Engineer: The target is an Arc family DNA-binding protein from Alphaproteobacteria, possibly one domain of it: MTNDDLVQFKLLLPAALKLRVEAEANANRRSLSKEIVAVLEEKFPEPFTDDRLAALALEAAVALTKMANDTTRDQDERDIAVITLEKLRDDIRSGRTPAAAMRAYIESIQMKTSPQG

The starting nanobody, numbered sequentially along its chain, is: EVQLVESGGGLVQTGGSLRLSCTASGSDTDFLIMGWYRQVPGTQYELVAGILDDGTTFYEDSVKGRFTISRDNAKNTLYLQMNSLKPEDTGMYYCAGLLARRPGVSWGQGTQVTVSS

Predicted complex (target, then binder):
Amino acid sequence: MTNDDLVQFKLLLPAALKLRVEAEANANRRSLSKEIVAVLEEKFPEPFTDDRLAALALEAAVALTKMANDTTRDQDERDIAVITLEKLRDDIRSGRTPAAAMRAYIESIQMKTSPQG
Amino acid sequence: EVQLVESGGGLVQTGGSLRLSCTASGSDTDFLIMGWYRQVPGTQYELVAGILDDGTTFYEDSVKGRFTISRDNAKNTLYLQMNSLKPEDTGMYYCAGLLARRPGVSWGQGTQVTVSS
Repeated sequence: MTNDDLVQFKLLLPAALKLRVEAEANANRRSLSKEIVAVLEEKFPEPFTDDRLAALALEAAVALTKMANDTTRDQDERDIAVITLEKLRDDIRSGRTPAAAMRAYIESIQMKTSPQG
Repeated sequence: EVQLVESGGGLVQTGGSLRLSCTASGSDTDFLIMGWYRQVPGTQYELVAGILDDGTTFYEDSVKGRFTISRDNAKNTLYLQMNSLKPEDTGMYYCAGLLARRPGVSWGQGTQVTVSS
């Protein structure tokens, strides 16, 4: 199956579940089918290739270095960037693949961008 | 304390070739990831190609099949062989590397590549 192909299949849902998914699809302003696909993509994300994760690791390291050296930023912000960069580096050095290091970095960015409170 | 110096840029005609070099010097030249970035003035830096310490390479889609990144650890030198050059490849090319033993990415000063139509 290529990335451009769509396939059809029939899916039976319990009626109460279908109603809940339809409500969420409406809240997200998309069709039932698109809502189901989005949930499946969240559960079964397309895997990054090793080369894509390596590229993201370098991009992350560049961004963190820039943040750490940016004197217009708060010192706490710069300290967090240094700690995150050390973590990324240490994961790679310890024999972890770039994929594992990058997933740790992605998780760190997602936690940092979540509002507190 | 680690310096990256690029060379090999210049003016070439469309369809021509250039080989960029990036020589690392200093007290510790152990890089986990090295890569080439390019920038047309007034735009953001674009990752072109990179290479991990295990030899894994990655390329931006627009240069795949035309550019080849390689590394000579004995000479502490990173290379970018650029073939079939196009005017859109014009820009300042920078070498970057994530250090194994220190926080941060080292950058070079850049080498200009100009591809005439």

Analyst: All structures and binding effects here are model predictions, not experimental findings.

Engineer: The first round combines Gly35Val in the nanobody's CDR1 with Arg102Trp and Pro103Val in CDR3. Gly35 grazes target Leu58, Arg102 makes a backbone hydrogen bond to target Arg89, and Pro103 rests on target Glu86. What happens?

Analyst: The set is disfavored by the calculation, and no reliable pose emerges. Added bulk or a looser loop could be responsible, but the substitutions cannot be separated.

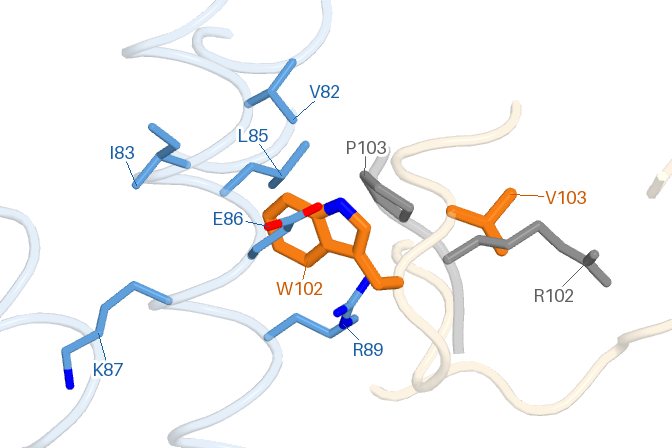
Pro103Val and Arg102Trp overlaid on the baseline pose near target Glu86 and Arg89, with old side chains gray, new ones orange and target residues blue. Only one of the repeated predictions is pictured each time, with dashes for its possible hydrogen bonds; the discussion ignores those that don't recur across predictions.

Engineer: What about Leu98Phe in CDR3? The leucine packs against target Ala61.

Analyst: The calculation strongly favors it, and it becomes the baseline. The ring keeps Ala61 and reaches target Leu85, Leu88, Arg89 and Ile92. It probably fills a largely hydrophobic pocket between helices, outweighing the loss of the Arg102 hydrogen bond and of the nanobody's Val105 packing on target Thr65.

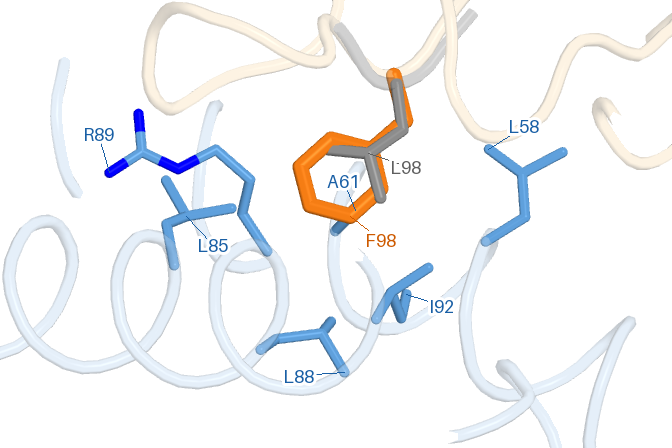
Leu98Phe among target Ala61, Leu85, Leu88, Arg89 and Ile92.

Engineer: Next come Leu32Tyr and Ile33Met in CDR1, with Phe98Ile. Leu32 lies against target Arg89, Ile92 and Arg93, Ile33 against target Ala57 and Leu58, and Phe98 in that pocket.

Analyst: This is strongly disfavored, with no dependable placement on the target. Several hydrophobic contacts change shape at once, so none can be singled out.

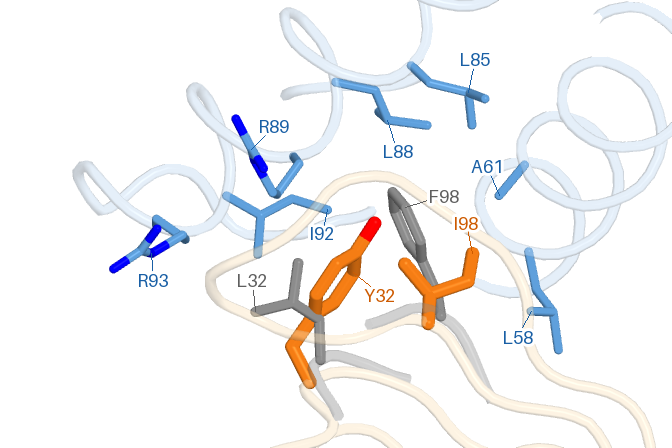
Phe98Ile and Leu32Tyr overlaid on the baseline pose near target Ala61, Ile92 and Arg93.

Engineer: And Leu32Ile alone, against target Arg89, Ile92 and Arg93?

Analyst: The calculation is indifferent, so leucine stays. Isoleucine touches the same residues, suggesting that either branching pattern fits at this size.

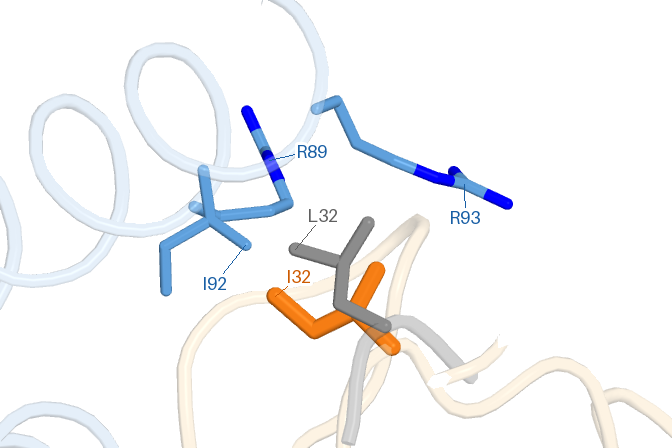
Leu32Ile beside target Arg89, Ile92 and Arg93.

Engineer: Ala100 in CDR3 now only brushes target Arg89 and Arg93. How does Ala100Ser fare?

Analyst: It is neither favored nor disfavored, and is not kept. Serine hydrogen-bonds to Arg89, but through the backbone, so its hydroxyl may add little.

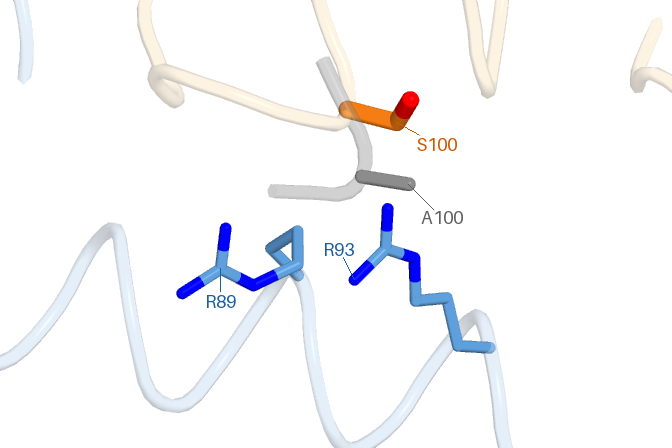
Ala100Ser beside target Arg89 and Arg93.

Engineer: Take Phe98Leu, Leu99Thr and Arg101Gly together. Phe98 occupies the pocket, Leu99 has no lasting contact, and Arg101 skims target Arg89 and Arg93.

Analyst: They come out about level, and the baseline stands. Leu98 packs only on target Leu85, Thr99 gains a backbone hydrogen bond to Arg89, and Gly101 grazes Arg93. Since phenylalanine earlier did much better than leucine, the other substitutions may be compensating.

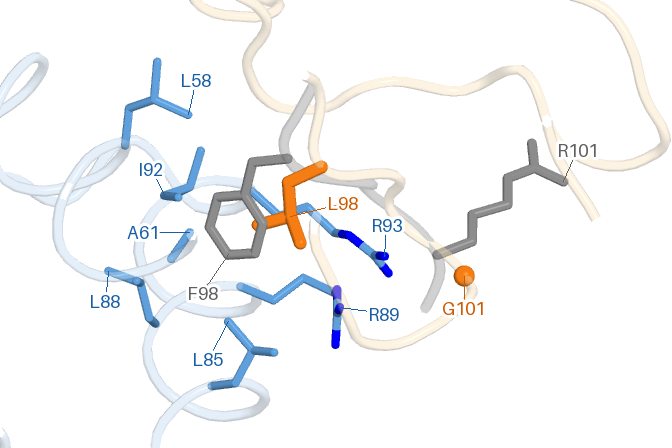
Phe98Leu and Arg101Gly near target Leu85, Arg89 and Arg93.

Engineer: What does Phe98Gln do to the ring's contacts, from target Ala61 across to Ile92?

Analyst: It is heavily disfavored by the calculation, and the pose becomes uncertain. A polar amide is probably a poor replacement in such a greasy pocket.

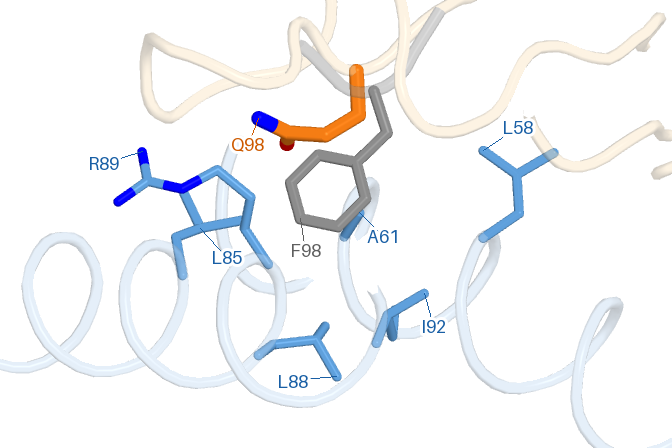
Phe98Gln among target Ala61, Leu85, Leu88 and Ile92.

Engineer: Now Ile33Glu, where isoleucine sits on target Ala57 and Leu58.

Analyst: The calculation disfavors it. Glutamate keeps Leu58 and trades Ala57 for target Ala54. These nonpolar side chains offer its charge no partner, which likely explains the cost.

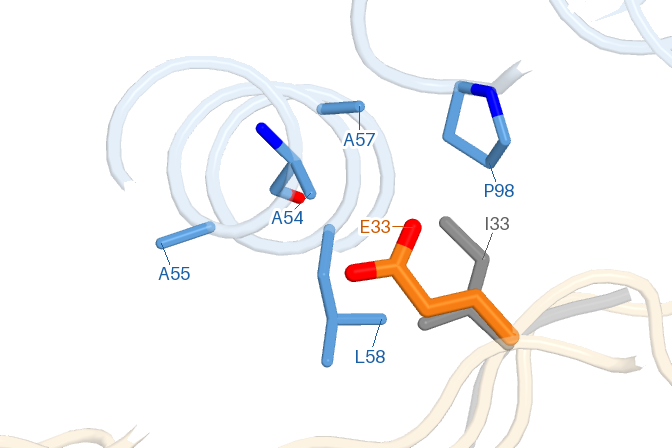
Ile33Glu near target Ala54, Ala57 and Leu58.

Engineer: How about Gly35Leu? The glycine scarcely reaches target Leu58.

Analyst: That is strongly disfavored, and the model cannot settle on a pose. There may be no room for a bulky side chain here, which also fits the earlier round containing valine.

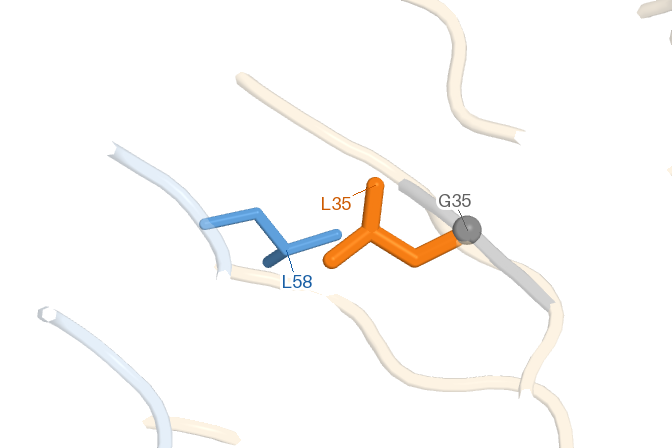
Gly35Leu overlaid on the baseline pose beside target Leu58.

Engineer: Then Arg101Ala, at a residue in glancing contact with target Arg89 and Arg93?

Analyst: This one is favored by the calculation and becomes the baseline. Alanine only brushes Arg89, but the nanobody's Asp53 in CDR2 gains a salt bridge with Arg93. Removing a positive charge near the target's arginines plausibly eases repulsion.

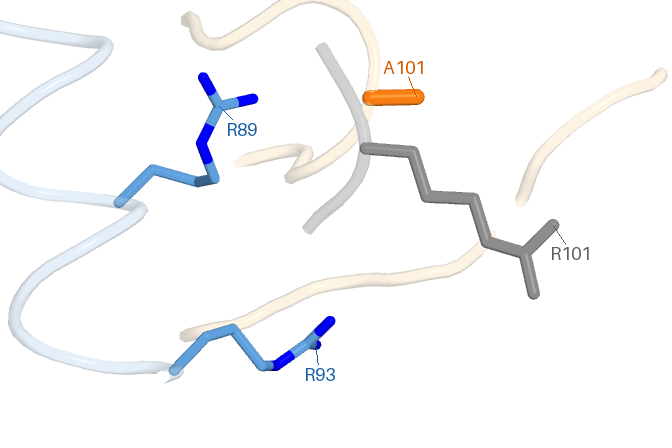
Arg101Ala near target Arg89 and Arg93.

Engineer: Gly104 in CDR3 lightly touches target Thr65 and Leu85. What of Gly104Leu?

Analyst: The calculation shows no preference, so glycine stays. Both Leu104 and its neighbor Val105 now pack on Thr65, yet the added contact brings no predicted benefit.

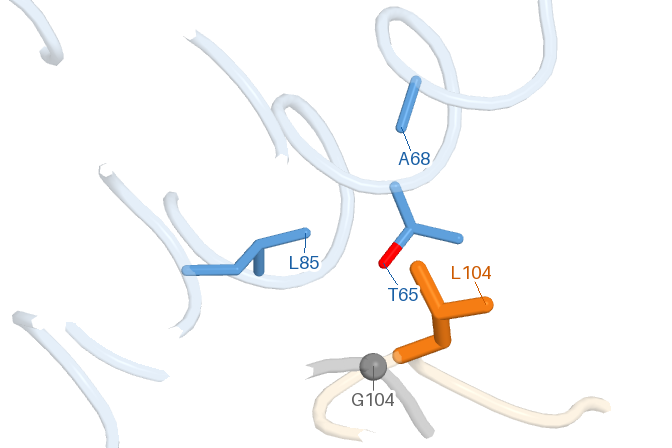
Gly104Leu near target Thr65, Ala68 and Leu85.

Engineer: Consider Leu52Val in CDR2 with Ala101Asp and Arg102Pro. Leu52 packs on target Ala54, Ala101 grazes target Arg89, and Arg102 has no persistent contact.

Analyst: The combination is favored, and all three enter the baseline. Val52 packs on target Pro98 instead, Asp101 still only grazes Arg89, and Pro102 makes no stable contact. A more negative CDR3 may suit the arginines, and proline may stiffen the loop, but no single substitution can be credited.

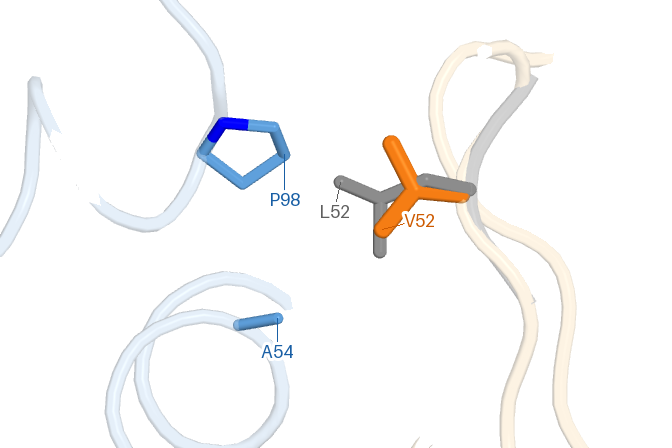
Leu52Val near target Ala54 and Pro98.

Engineer: Next are Asp53Asn, Phe98Trp and Ala100Leu. Asp53 pairs with target Arg93, Phe98 fills the pocket, and Ala100 now has a backbone hydrogen bond to target Arg89.

Analyst: The calculation disfavors them. Asn53 loses the salt bridge, while the nanobody's Asp30 also loses one to Arg93 and Ile33 leaves target Ala57. Trp98 picks up Ala57 but gives up target Leu85 and Arg89. Leu100 keeps the hydrogen bond and packs on both arginines, and Asp101 forms salt bridges with both. Those gains apparently fall short, though the cause is not isolated.

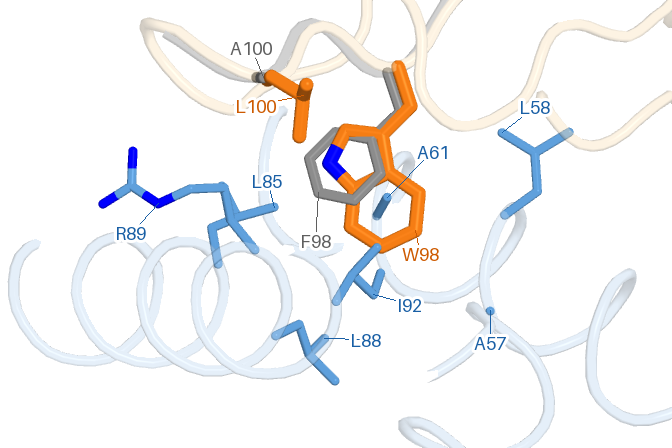
Phe98Trp and Ala100Leu near target Ala57, Ala61, Leu88 and Arg89.

Engineer: Ile33 now touches target Ala57, Leu58 and Pro98. Does Ile33Leu matter?

Analyst: It is neutral in the calculation, and isoleucine remains. Leucine keeps the same contacts, so nonpolar character seems to count for more than exact shape.

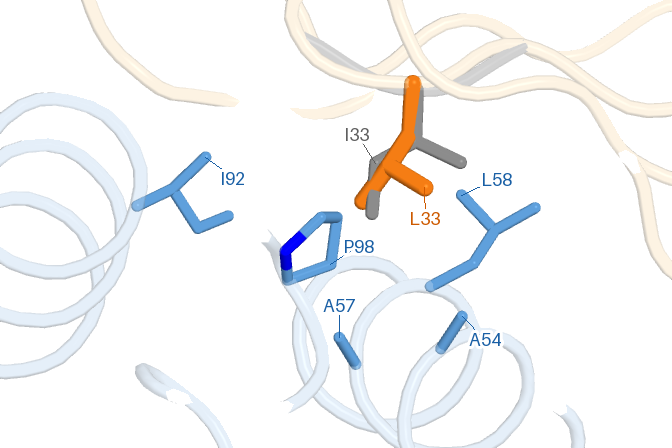
Ile33Leu beside target Ala57, Leu58 and Pro98.

Engineer: And Leu32Trp, at the leucine resting on target Arg89, Ile92 and Arg93?

Analyst: Tryptophan is sharply disfavored and yields no trustworthy pose. The indole is probably too large for this site, consistent with the earlier round containing tyrosine.

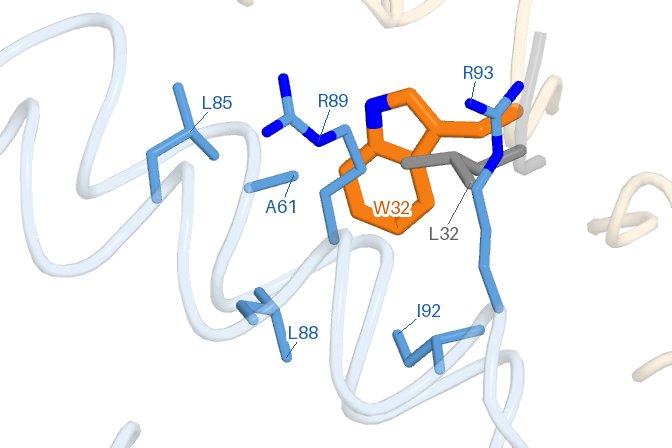
Leu32Trp overlaid on the baseline pose near target Arg89, Ile92 and Arg93.

Engineer: What about Phe98Ile by itself? The ring still touches target Ala61, Leu85, Leu88, Arg89 and Ile92.

Analyst: The calculation disfavors it by a wide margin. Isoleucine reaches only target Leu58 and Ala61, and Ile33 loses target Ala57. Hydrophobicity alone seems insufficient without the reach to span the pocket.

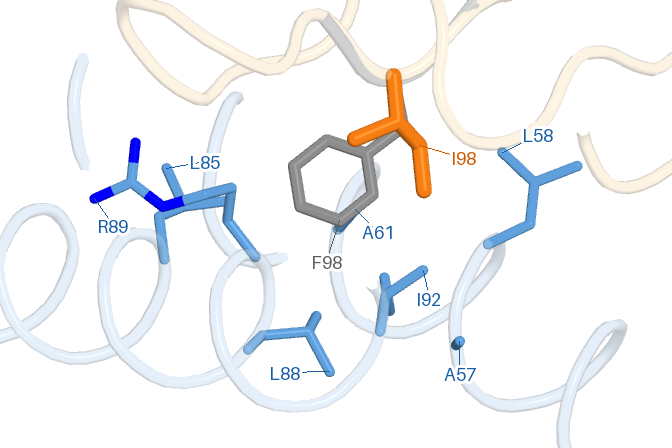
Phe98Ile near target Leu58, Ala61, Leu85 and Ile92.

Engineer: Now Asp30Glu and Leu32Asp in CDR1, with Gly104Ser. Asp30 pairs with target Arg93, Leu32 covers target Ile92 and both arginines, and Gly104 skims target Thr65 and Leu85.

Analyst: Together they are strongly disfavored. Glu30 has no lasting contact, Asp32 merely brushes Ile92, and Ser104 grazes Thr65. The nanobody's framework Tyr37 loses its packing and hydrogen bond with target Glu59, and Ala100 loses its bond to Arg89. Putting a charge at a hydrophobic contact is a plausible cause, though it is not tested alone.

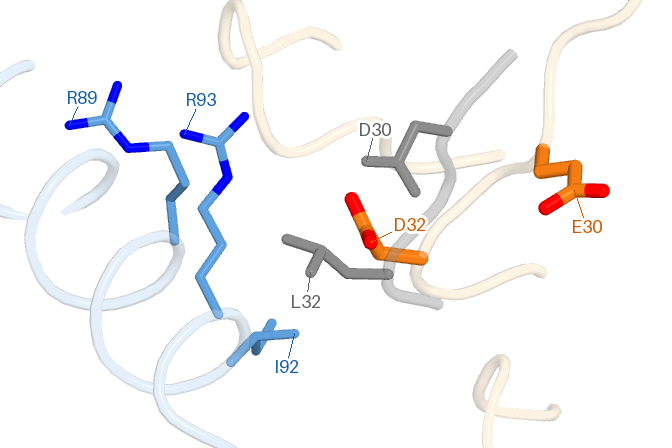
Leu32Asp and Asp30Glu near target Arg89, Ile92 and Arg93.

Engineer: Phe31 in CDR1 makes only slight contact with target Arg93. How is Phe31Leu received?

Analyst: It makes no real difference to the calculation and is not adopted. Leucine has no regular target contact, so this position probably contributes little.

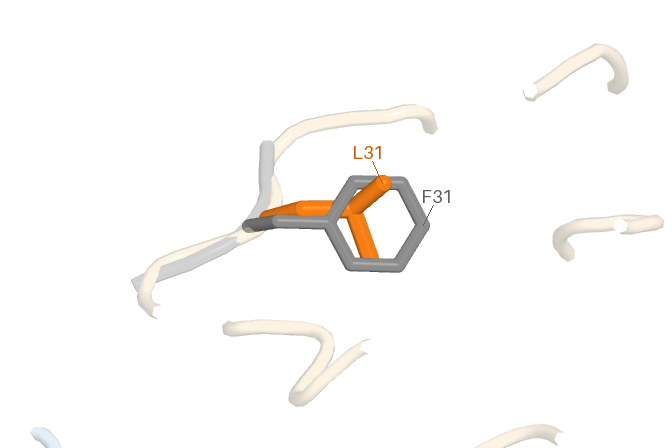
Phe31Leu, with no target residue close enough to be drawn.

Engineer: And Phe98Ser, replacing the ring between target Ala61 and Leu85, Leu88 and Ile92?

Analyst: Serine is heavily disfavored. It just grazes target Leu58 and Ala61, and Asp30 loses its salt bridge. The nanobody's Leu99 moves onto Leu88 and Asp101 pairs with both target arginines, but these apparently cannot make up for the missing ring.

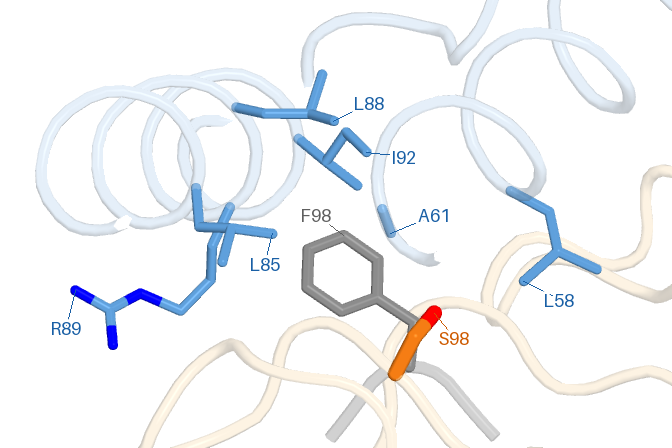
Phe98Ser near target Leu58, Ala61 and Leu88.

Engineer: Which design comes out best overall?

Analyst: The one carrying Leu52Val, Leu98Phe, Arg101Asp and Arg102Pro. It is strongly favored over the start, and its predicted interface is confident: EVQLVESGGGLVQTGGSLRLSCTASGSDTDFLIMGWYRQVPGTQYELVAGIVDDGTTFYEDSVKGRFTISRDNAKNTLYLQMNSLKPEDTGMYYCAGFLADPPGVSWGQGTQVTVSS

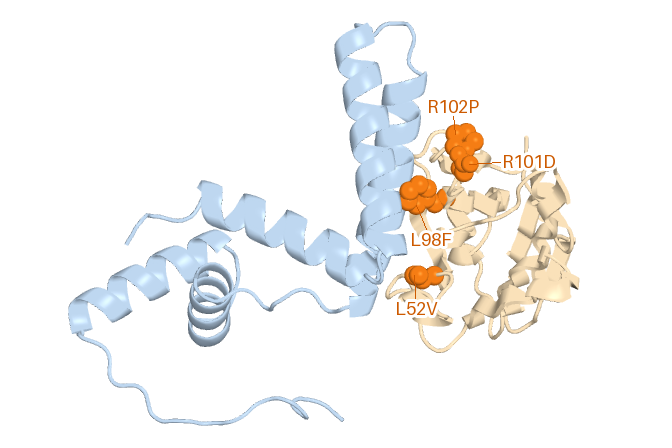
The final complex, with the target pale blue, the nanobody pale orange and side chains that differ from the start as orange spheres.

Engineer: So what does this target want from a binder?

Analyst: Above all, the predictions favor phenylalanine at nanobody position 98, spanning the pocket formed by target Ala61, Leu85, Leu88, Arg89 and Ile92. Beside it, they favor leucine or isoleucine at 32 and 33, and glycine at 35. Around target Arg89 and Arg93, they favor dropping the positive charge at nanobody 101, and the best design has Asp30 and Asp53 pairing with Arg93.

The remaining modelled contacts are less explored. The nanobody's Tyr37, Leu47, Phe58, Val105 and Trp107 cover the target's helical stretch from Asp51 to Thr65, while Val52 meets target Pro98, Pro103 meets target Leu85, Glu86 and Arg89, and the Ala100 backbone bonds to Arg89.

The predictions argue against smaller or polar residues at 98, bulk at 35, large rings at 32, and charge at 33 and probably 32. Extra contacts alone, as at 104, bring no expected gain in binding.